Recognition of a YppF family protein by an antibody Fv

The target was a YppF family protein from Mesobacillus maritimus. Nothing here was measured: structures and binding outcomes alike were computed predictions.

Target sequence: MTVQELTCMFTQVRKHTPEHVNELLDFAKRAYVQNEISFNDYRSLMRELELQGAVTPEDLKQLSQDVFF

Starting design: VH: QVQLVQSGAEVKKPGASVKVSCKASGYTFTDYVFVWVRQAPGQGLEWMGDLMDDPIDTFYSENFKGRVTMTRDTSTSTVYMELSSLRSEDTAVYYCAREEEGEGAPAHWGQGTLVTVSS VL: DIQMTQSPSSLSASVGDRVTITCQASQDISDELSWYQQKPGKAPKLLIYYANNLADGVPSRFSGSGSGQDYTLTISSLQPEDFATYYCLQSYRPSRTFGQGTKLEIK

Backbone model:
Amino acid sequence: MTVQELTCMFTQVRKHTPEHVNELLDFAKRAYVQNEISFNDYRSLMRELELQGAVTPEDLKQLSQDVFF
Amino acid sequence: QVQLVQSGAEVKKPGASVKVSCKASGYTFTDYVFVWVRQAPGQGLEWMGDLMDDPIDTFYSENFKGRVTMTRDTSTSTVYMELSSLRSEDTAVYYCAREEEGEGAPAHWGQGTLVTVSS
Amino acid sequence: DIQMTQSPSSLSASVGDRVTITCQASQDISDELSWYQQKPGKAPKLLIYYANNLADGVPSRFSGSGSGQDYTLTISSLQPEDFATYYCLQSYRPSRTFGQGTKLEIK
Repeated sequence: MTVQELTCMFTQVRKHTPEHVNELLDFAKRAYVQNEISFNDYRSLMRELELQGAVTPEDLKQLSQDVFF
Repeated sequence: QVQLVQSGAEVKKPGASVKVSCKASGYTFTDYVFVWVRQAPGQGLEWMGDLMDDPIDTFYSENFKGRVTMTRDTSTSTVYMELSSLRSEDTAVYYCAREEEGEGAPAHWGQGTLVTVSS
Repeated sequence: DIQMTQSPSSLSASVGDRVTITCQASQDISDELSWYQQKPGKAPKLLIYYANNLADGVPSRFSGSGSGQDYTLTISSLQPEDFATYYCLQSYRPSRTFGQGTKLEIK
């Protein structure tokens, strides 16, 4: 399962698009706990969402300081 | 070419701890899942846990939870598995393995480390 | 835990034979199944991931099939180097669990 597929699931269930990647991480965790996605899918989504900035507040703060516009 | 080289065989007494190392080479070390699997003599394979990049994300088998700790040291490209409160039934070959991206299965294996627990 | 039951526990076959090994899960594992070959004194070698994908460097005589609870490893024409023990692994839910193994002996 890809993050794009997870986003589609989120939007269909919640009736809005996610505003932050941490909402997708929370949604993926709930889907995993409810047996809606596999352990492998959950691990893969966690890793991909972390690459997109779904990290601790400290990591998000560090990343925003390093980005150039 | 991925290579995983494990530490040498160990002999331990019941109640002791063992720490097995697994040094990775031939790729960028970060952002890979490492898996620990053991095999008792003449027996099948047993999953011990998945070491994720963030320790809080690491998954342990419930059969070992509380006795096993998995860590990584990015400065030496090495992952570790420590098993405490050893018992005779912990005598096994311990394997580290790395998953390949997109496969969700341990694909690259170390040579194994024999740990013998005897009184 | 999801129990993985392999059949048969052992078998003997001749070079050139078609061999099948099955793995049954105690529940639906949604294709989160991999197959391994292990030779004596060696680490396991990944053959198949996600039920039917051939891993890099694995001969095309190996194939995987099945879905839900029932999965099959097939060797289309057995070779002398295929003497080994074969394991399945489910990764649908922790604890990840191996089947008990199937020992393949060459006649």

Binder residues carry the prefix H: (heavy) or L: (light), and target residues carry none. Numbering is sequential along each chain, without an antibody numbering scheme.

In the starting design, the heavy chain gathered around Arg43 and Arg47. H:Asp50 and H:Glu99 formed salt bridges with Arg43, H:Val33 and H:Met52 lay against Arg47, and H:Phe59 rested on Phe39, Tyr42 and Arg43. The light chain covered the stretch from Asn35 to Asn40, mainly through CDR-L3. This design served as the first lead.

1. L:P94I was evaluated, and the variant was predicted to bind about as strongly as the starting design. Isoleucine kept proline's contact with Phe39 and added a backbone hydrogen bond to Tyr32. The extra bond brought no evident benefit, and the substitution was set aside.

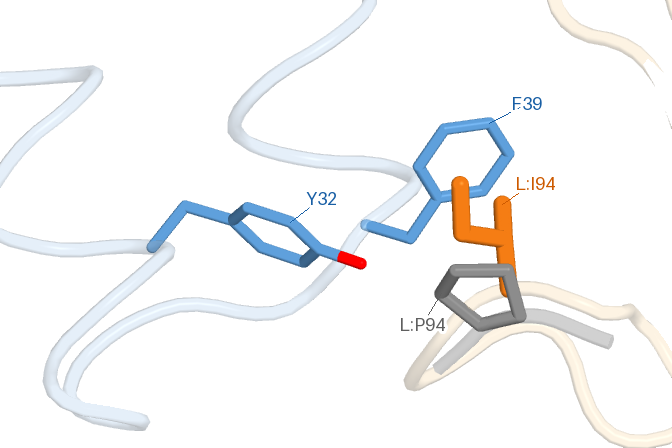
L:P94I beside Tyr32 and Phe39, with the old side chain gray, the new one orange and target residues blue. Only one of the repeated predictions is pictured each time, with dashes for its possible hydrogen bonds; only those that persist from model to model count as bonds in the text.

2. For H:V33W + H:P55S + H:D57R, the prediction was better binding. In CDR-H1, valine had touched Arg47, whereas tryptophan lay against Arg43 and Met46 and hydrogen-bonded to the Arg43 backbone. In CDR-H2, arginine replaced an aspartate close to the like-charged Glu50 and formed salt bridges with Glu50 and Asp59. H:Ser55 made no steady contact. Fuller packing and complementary charge may both have helped, and the design became the current lead.

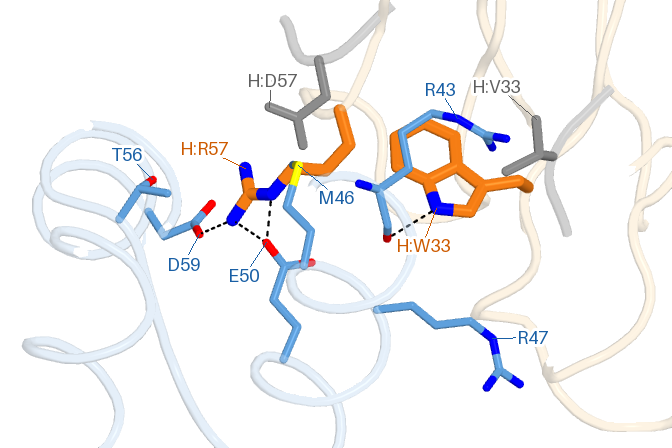
H:D57R and H:V33W with Arg43, Met46, Arg47, Glu50 and Asp59.

3. The model suggested that H:G104I + L:P94I + L:R96Q lowered affinity. H:Ile104 added packing against Asn40, while L:Ile94 bonded to Tyr32 but left Phe39, which L:Gln96 still touched. H:Phe59 also parted from Arg43. No single substitution could be blamed, and none was kept.

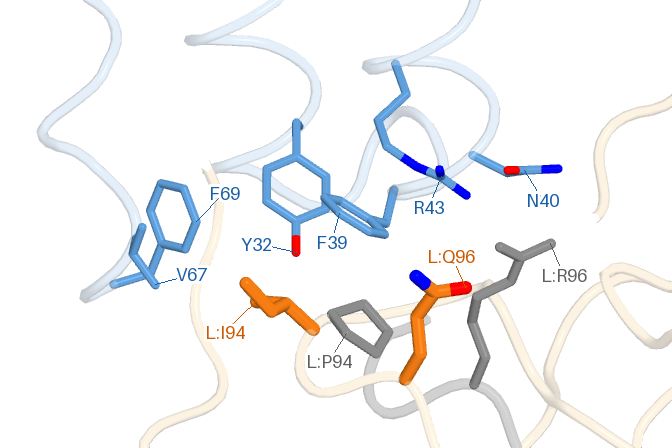
L:P94I and L:R96Q near Tyr32, Phe39, Asn40 and Arg43.

4. Evaluated alone, L:R96Q was predicted to bind far more weakly than the current lead. The arginine had lain against Phe39 and close to Arg43, so a neutral residue might have relieved repulsion. Instead, the variant could not be placed reliably on the target, a result the earlier contacts did not explain.

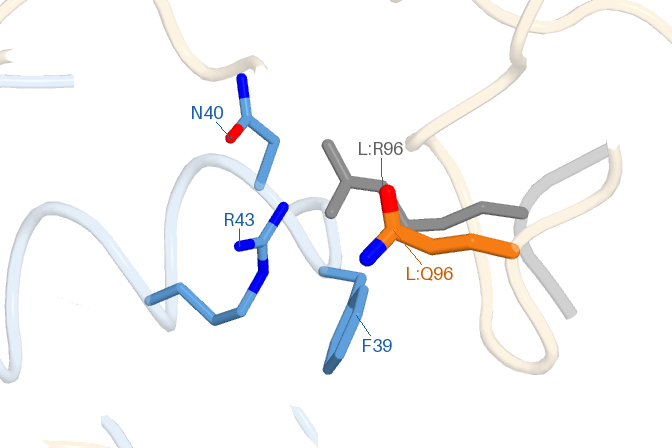
L:R96Q with Phe39, Asn40 and Arg43.

5. With H:D31L + L:S95P, computed binding was far better. Leucine preserved the backbone hydrogen bond to Arg47 and extended its packing from Leu51 to Glu50. H:Ser55 gained a hydrogen bond to Glu50, although H:Trp33 lost touch with Met46. A nonpolar side chain probably suited this patch better than an acid, while L:Pro95, without steady contact itself, may have stiffened CDR-L3. Both were carried forward, their contributions unresolved.

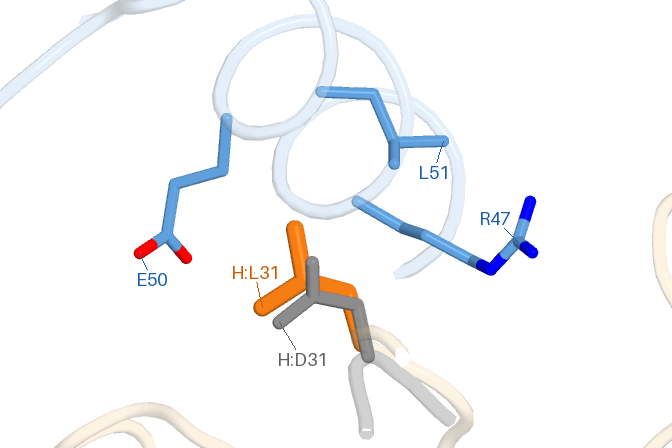
H:D31L beside Arg47, Glu50 and Leu51.

6. According to the model, H:S55P + H:R57E + H:F59L left affinity much lower. Proline removed the hydrogen bond to Glu50, and glutamate gave up the salt bridges with Glu50 and Asp59. Leucine retained Phe39 and Arg43 but no longer reached Tyr42 or Met46. CDR-H2 thus lost polar pairing and aromatic coverage together, and the lead stood.

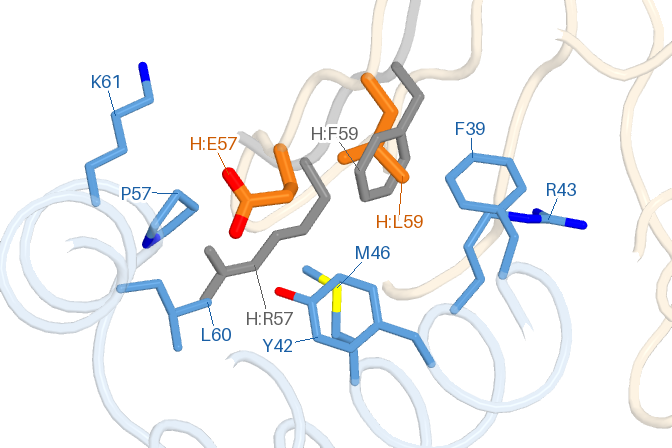
H:R57E and H:F59L with Phe39, Tyr42, Arg43 and Met46.

7. H:E101D gave a binder predicted to be about as strong as the current lead. Glutamate had rested on Arg47 near the like-charged Glu48, and the shorter aspartate kept the packing while forming a salt bridge with Arg47. Despite this tidier arrangement of charges, it offered no clear advantage and was not adopted.

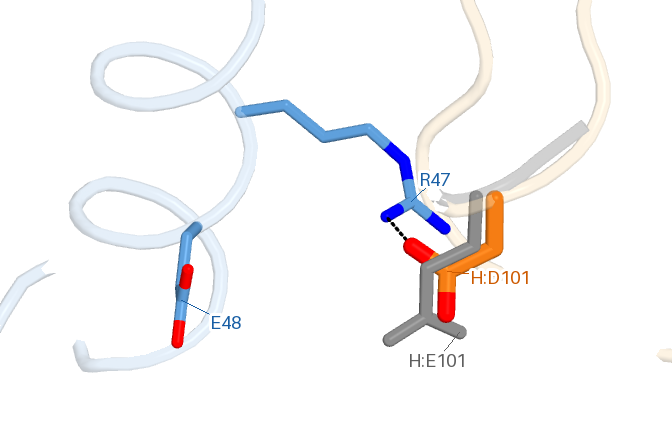
H:E101D with Arg47 and Glu48.

8. For H:F59V + H:G104Q + L:S91L, predicted binding was far worse, and no dependable complex emerged. Valine removed the ring that had spanned Phe39, Tyr42, Arg43 and Met46. H:Gly104 and L:Ser91 had held Asn40 through their backbones, where larger residues may have caused crowding. These possible costs could not be separated.

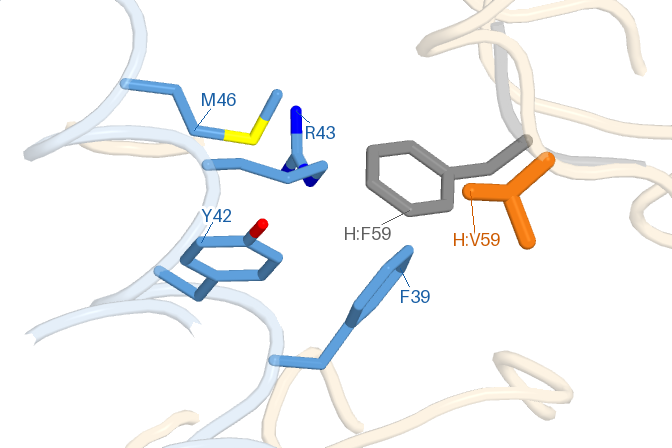
H:F59V laid onto the earlier design's pose, with Phe39, Tyr42, Arg43 and Met46.

9. The model indicated that H:W33V + H:S55G sharply reduced affinity. In the lead, tryptophan had lain on Arg43 and bonded to its backbone, while serine had bonded to Glu50. Neither replacement offered a hydrogen-bonding side chain, a plausible cause, although the variant's placement was too uncertain to show it.

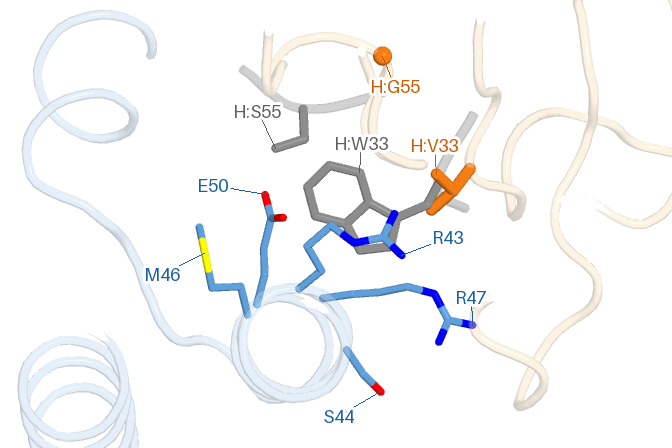
H:W33V and H:S55G near Arg43, Met46, Arg47 and Glu50.

10. On evaluation, H:L31D + H:R57N + L:E32Y was expected to bind far more weakly than the current lead. H:Asp31 put negative charge beside Glu50, and H:Asn57 exchanged arginine's salt bridges for a hydrogen bond to Tyr42. L:Tyr32 bonded to Ser38 and Asp41, where glutamate had bonded to Ser38 and Asn40. The binder shifted, bringing H:Asp53 near Glu50 too. Poorer charge matching there probably contributed, and the lead was retained.

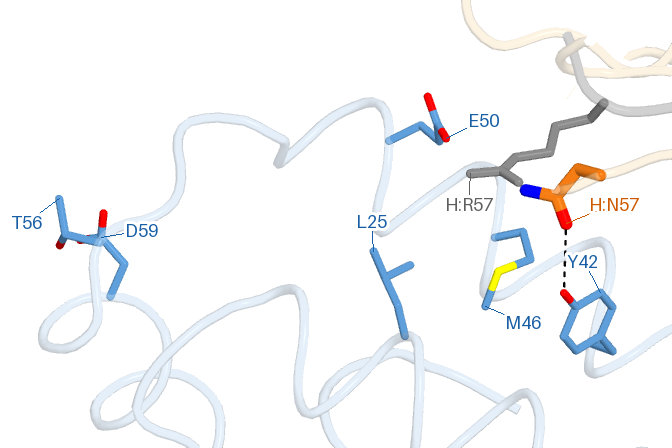
H:R57N with Tyr42, Met46, Glu50 and Asp59.

11. The H:S55F + H:F59L variant bound far worse in the prediction and settled into no reliable position. It put a bulky ring in place of the serine bonded to Glu50 and removed the ring lying across Phe39, Tyr42, Arg43 and Met46. As in design 6, these positions changed together, so either could have been responsible.

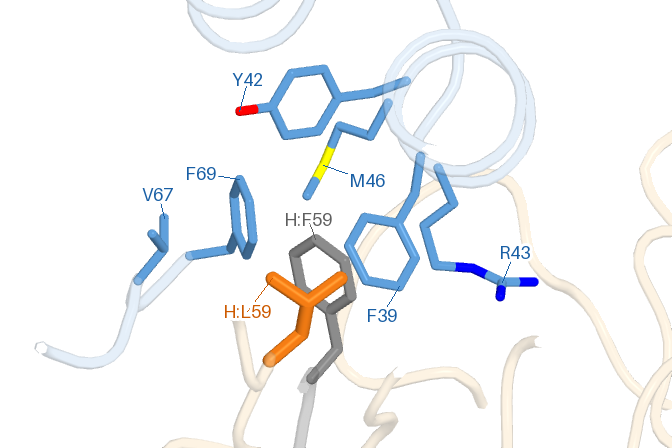
H:F59L with Phe39, Tyr42, Arg43, Met46, Val67 and Phe69.

12. The model suggested that L:P94I, made in the current lead, raised affinity. Isoleucine touched Phe39 and formed a backbone hydrogen bond to Tyr32, as in design 1, but now also reached Phe68. L:Arg93 bonded to the Tyr32 backbone, H:Trp33 regained Met46, and H:Glu101 formed a salt bridge with Arg47, while H:Trp47 left Phe39. The intervening substitutions, perhaps the adjacent L:Pro95, may have positioned isoleucine to fit against the aromatic rings. This became the current lead.

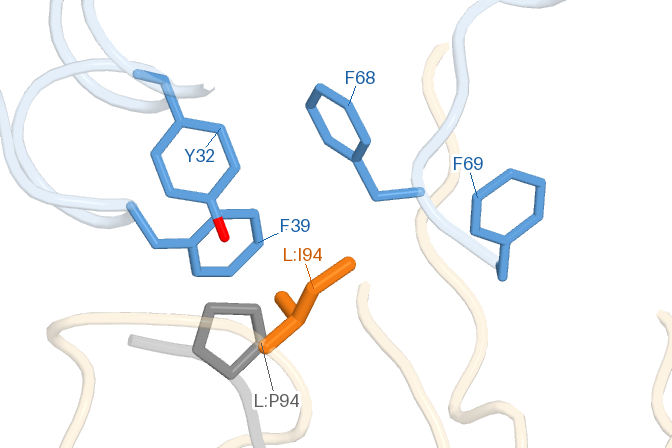
L:P94I with Tyr32, Phe39, Phe68 and Phe69.

13. L:R96Q was evaluated in this new lead and was predicted to bind far more weakly. Glutamine still touched Phe39, but H:Phe59 lost Arg43 and Met46 while gaining Phe69, and H:Ser55 lost its bond to Glu50. The arginine, which was retained, may therefore have helped to seat the heavy chain.

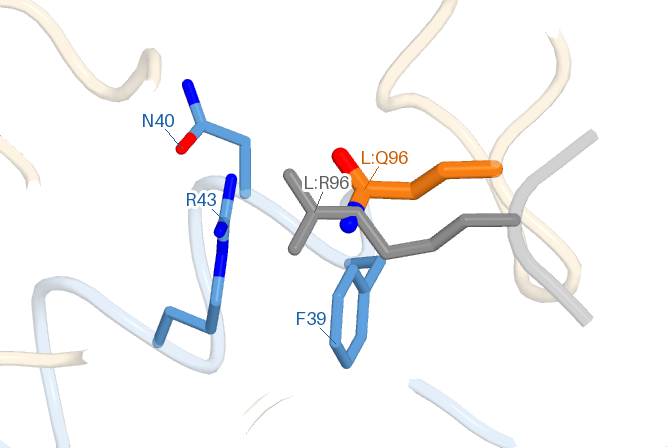
L:R96Q beside Phe39, Asn40 and Arg43.

14. With H:E99D + L:R96Q, computed binding was worse. The shorter acid formed its salt bridge with Arg47 instead of Arg43, and L:Gln96 hydrogen-bonded to Arg43. H:Glu101 lost its bridge to Arg47, H:Phe59 its contact with Arg43, and H:Ser55 its bond to Glu50. The milder loss than in design 13 hinted at partial compensation, but neither substitution was kept.

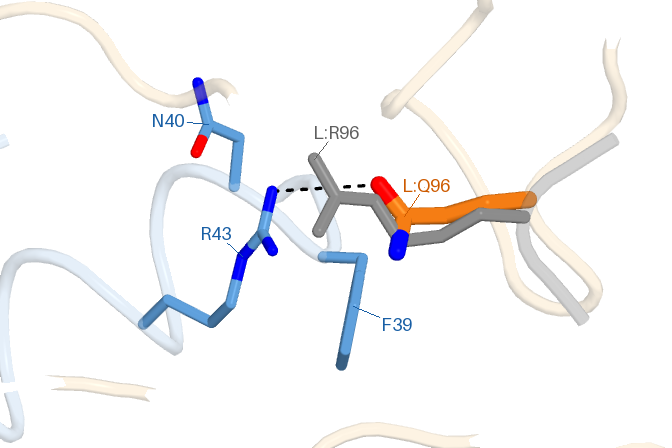
L:R96Q shown with Phe39, Asn40 and Arg43.

15. In the model, H:R57Y + L:Q27L + L:Y92F left affinity about where it was. H:Tyr57 kept Met46, lost Leu60 and Leu63, and replaced the Glu50 salt bridge with a hydrogen bond. L:Phe92 lost the hydrogen bond to Asn35 but preserved its packing and backbone bond to Phe39. Neither L:Gln27 nor L:Leu27 made steady contact. The surviving interactions apparently sufficed, and the lead was unchanged.

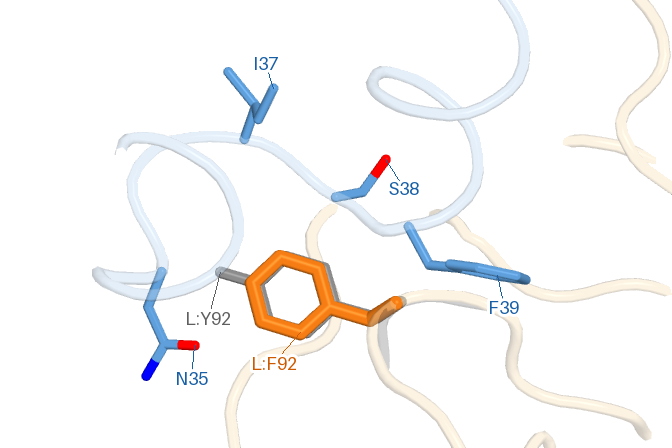
L:Y92F with Asn35, Ile37, Ser38 and Phe39.

16. H:W33V + H:G104P + L:I94R gave a binder predicted to be far weaker than the current lead, with no trustworthy placement. Valine removed the indole lying on Arg43 and Met46, proline constrained a backbone that had bonded to Asn40, and arginine brought charge to the position facing Phe39 and Phe68. Any of these could have been costly.

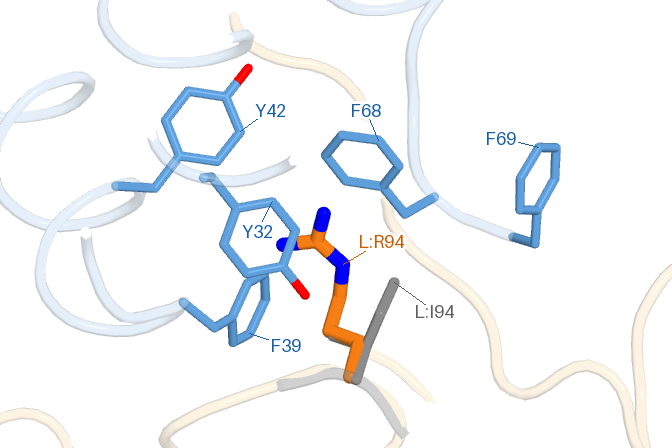
L:I94R laid onto the earlier design's pose, with Tyr32, Phe39, Tyr42 and Phe68.

17. For H:L31I + L:R93Q + L:I94F, the prediction was far worse binding. H:Leu31 had rested on Glu50 and Leu51, L:Arg93 had bonded to Tyr32 and Asn35, and L:Ile94 had met Phe39 and Phe68. Altered branching, shorter reach or added bulk might have spoiled these fits, but the complex was too uncertain to tell.

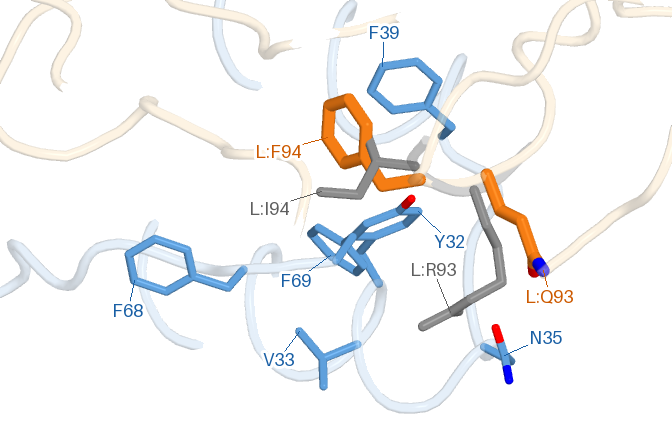
L:I94F and L:R93Q near Tyr32, Asn35, Phe39 and Phe68.

Design 12 was the best overall, combining H:D31L + H:V33W + H:P55S + H:D57R + L:P94I + L:S95P. It was predicted to bind far better than the starting design, and its interface was modelled with confidence.

Final design: VH: QVQLVQSGAEVKKPGASVKVSCKASGYTFTLYWFVWVRQAPGQGLEWMGDLMDDSIRTFYSENFKGRVTMTRDTSTSTVYMELSSLRSEDTAVYYCAREEEGEGAPAHWGQGTLVTVSS VL: DIQMTQSPSSLSASVGDRVTITCQASQDISDELSWYQQKPGKAPKLLIYYANNLADGVPSRFSGSGSGQDYTLTISSLQPEDFATYYCLQSYRIPRTFGQGTKLEIK

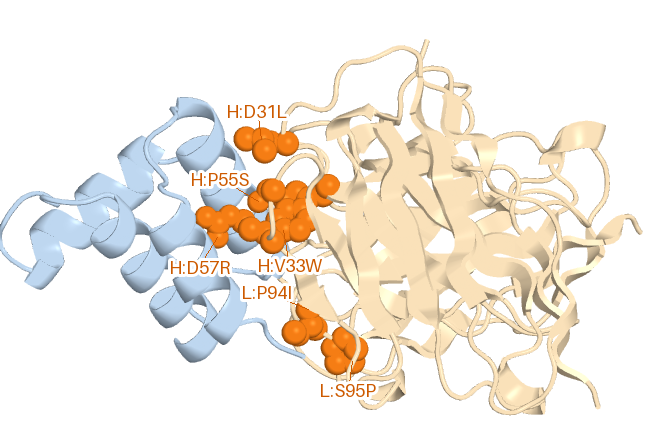
The final complex, with the target pale blue, the binder pale orange and side chains that differ from the start as orange spheres.

The predictions favored a heavy chain that matched both the charges and the nonpolar surface of the target helix. Acids at H:50, H:99 and H:101 faced Arg43 and Arg47, while H:Ser55 and H:Arg57 offered hydrogen-bond donors to Glu50, with tyrosine at H:57 tolerated in one combination. H:Leu31 and the large aromatics H:Trp33 and H:Phe59 supplied packing, although each was varied only alongside other positions. In the light chain, the predictions favored an aromatic ring at L:92, isoleucine at L:94 against Phe39 and Phe68 in the lead carrying L:Pro95, and, most clearly, arginine over glutamine at L:96 despite the nearby Arg43. They disfavored combinations that placed acids near Glu50, shrank H:Trp33 or H:Phe59, enlarged the small residues holding Asn40, or put arginine or phenylalanine at L:94.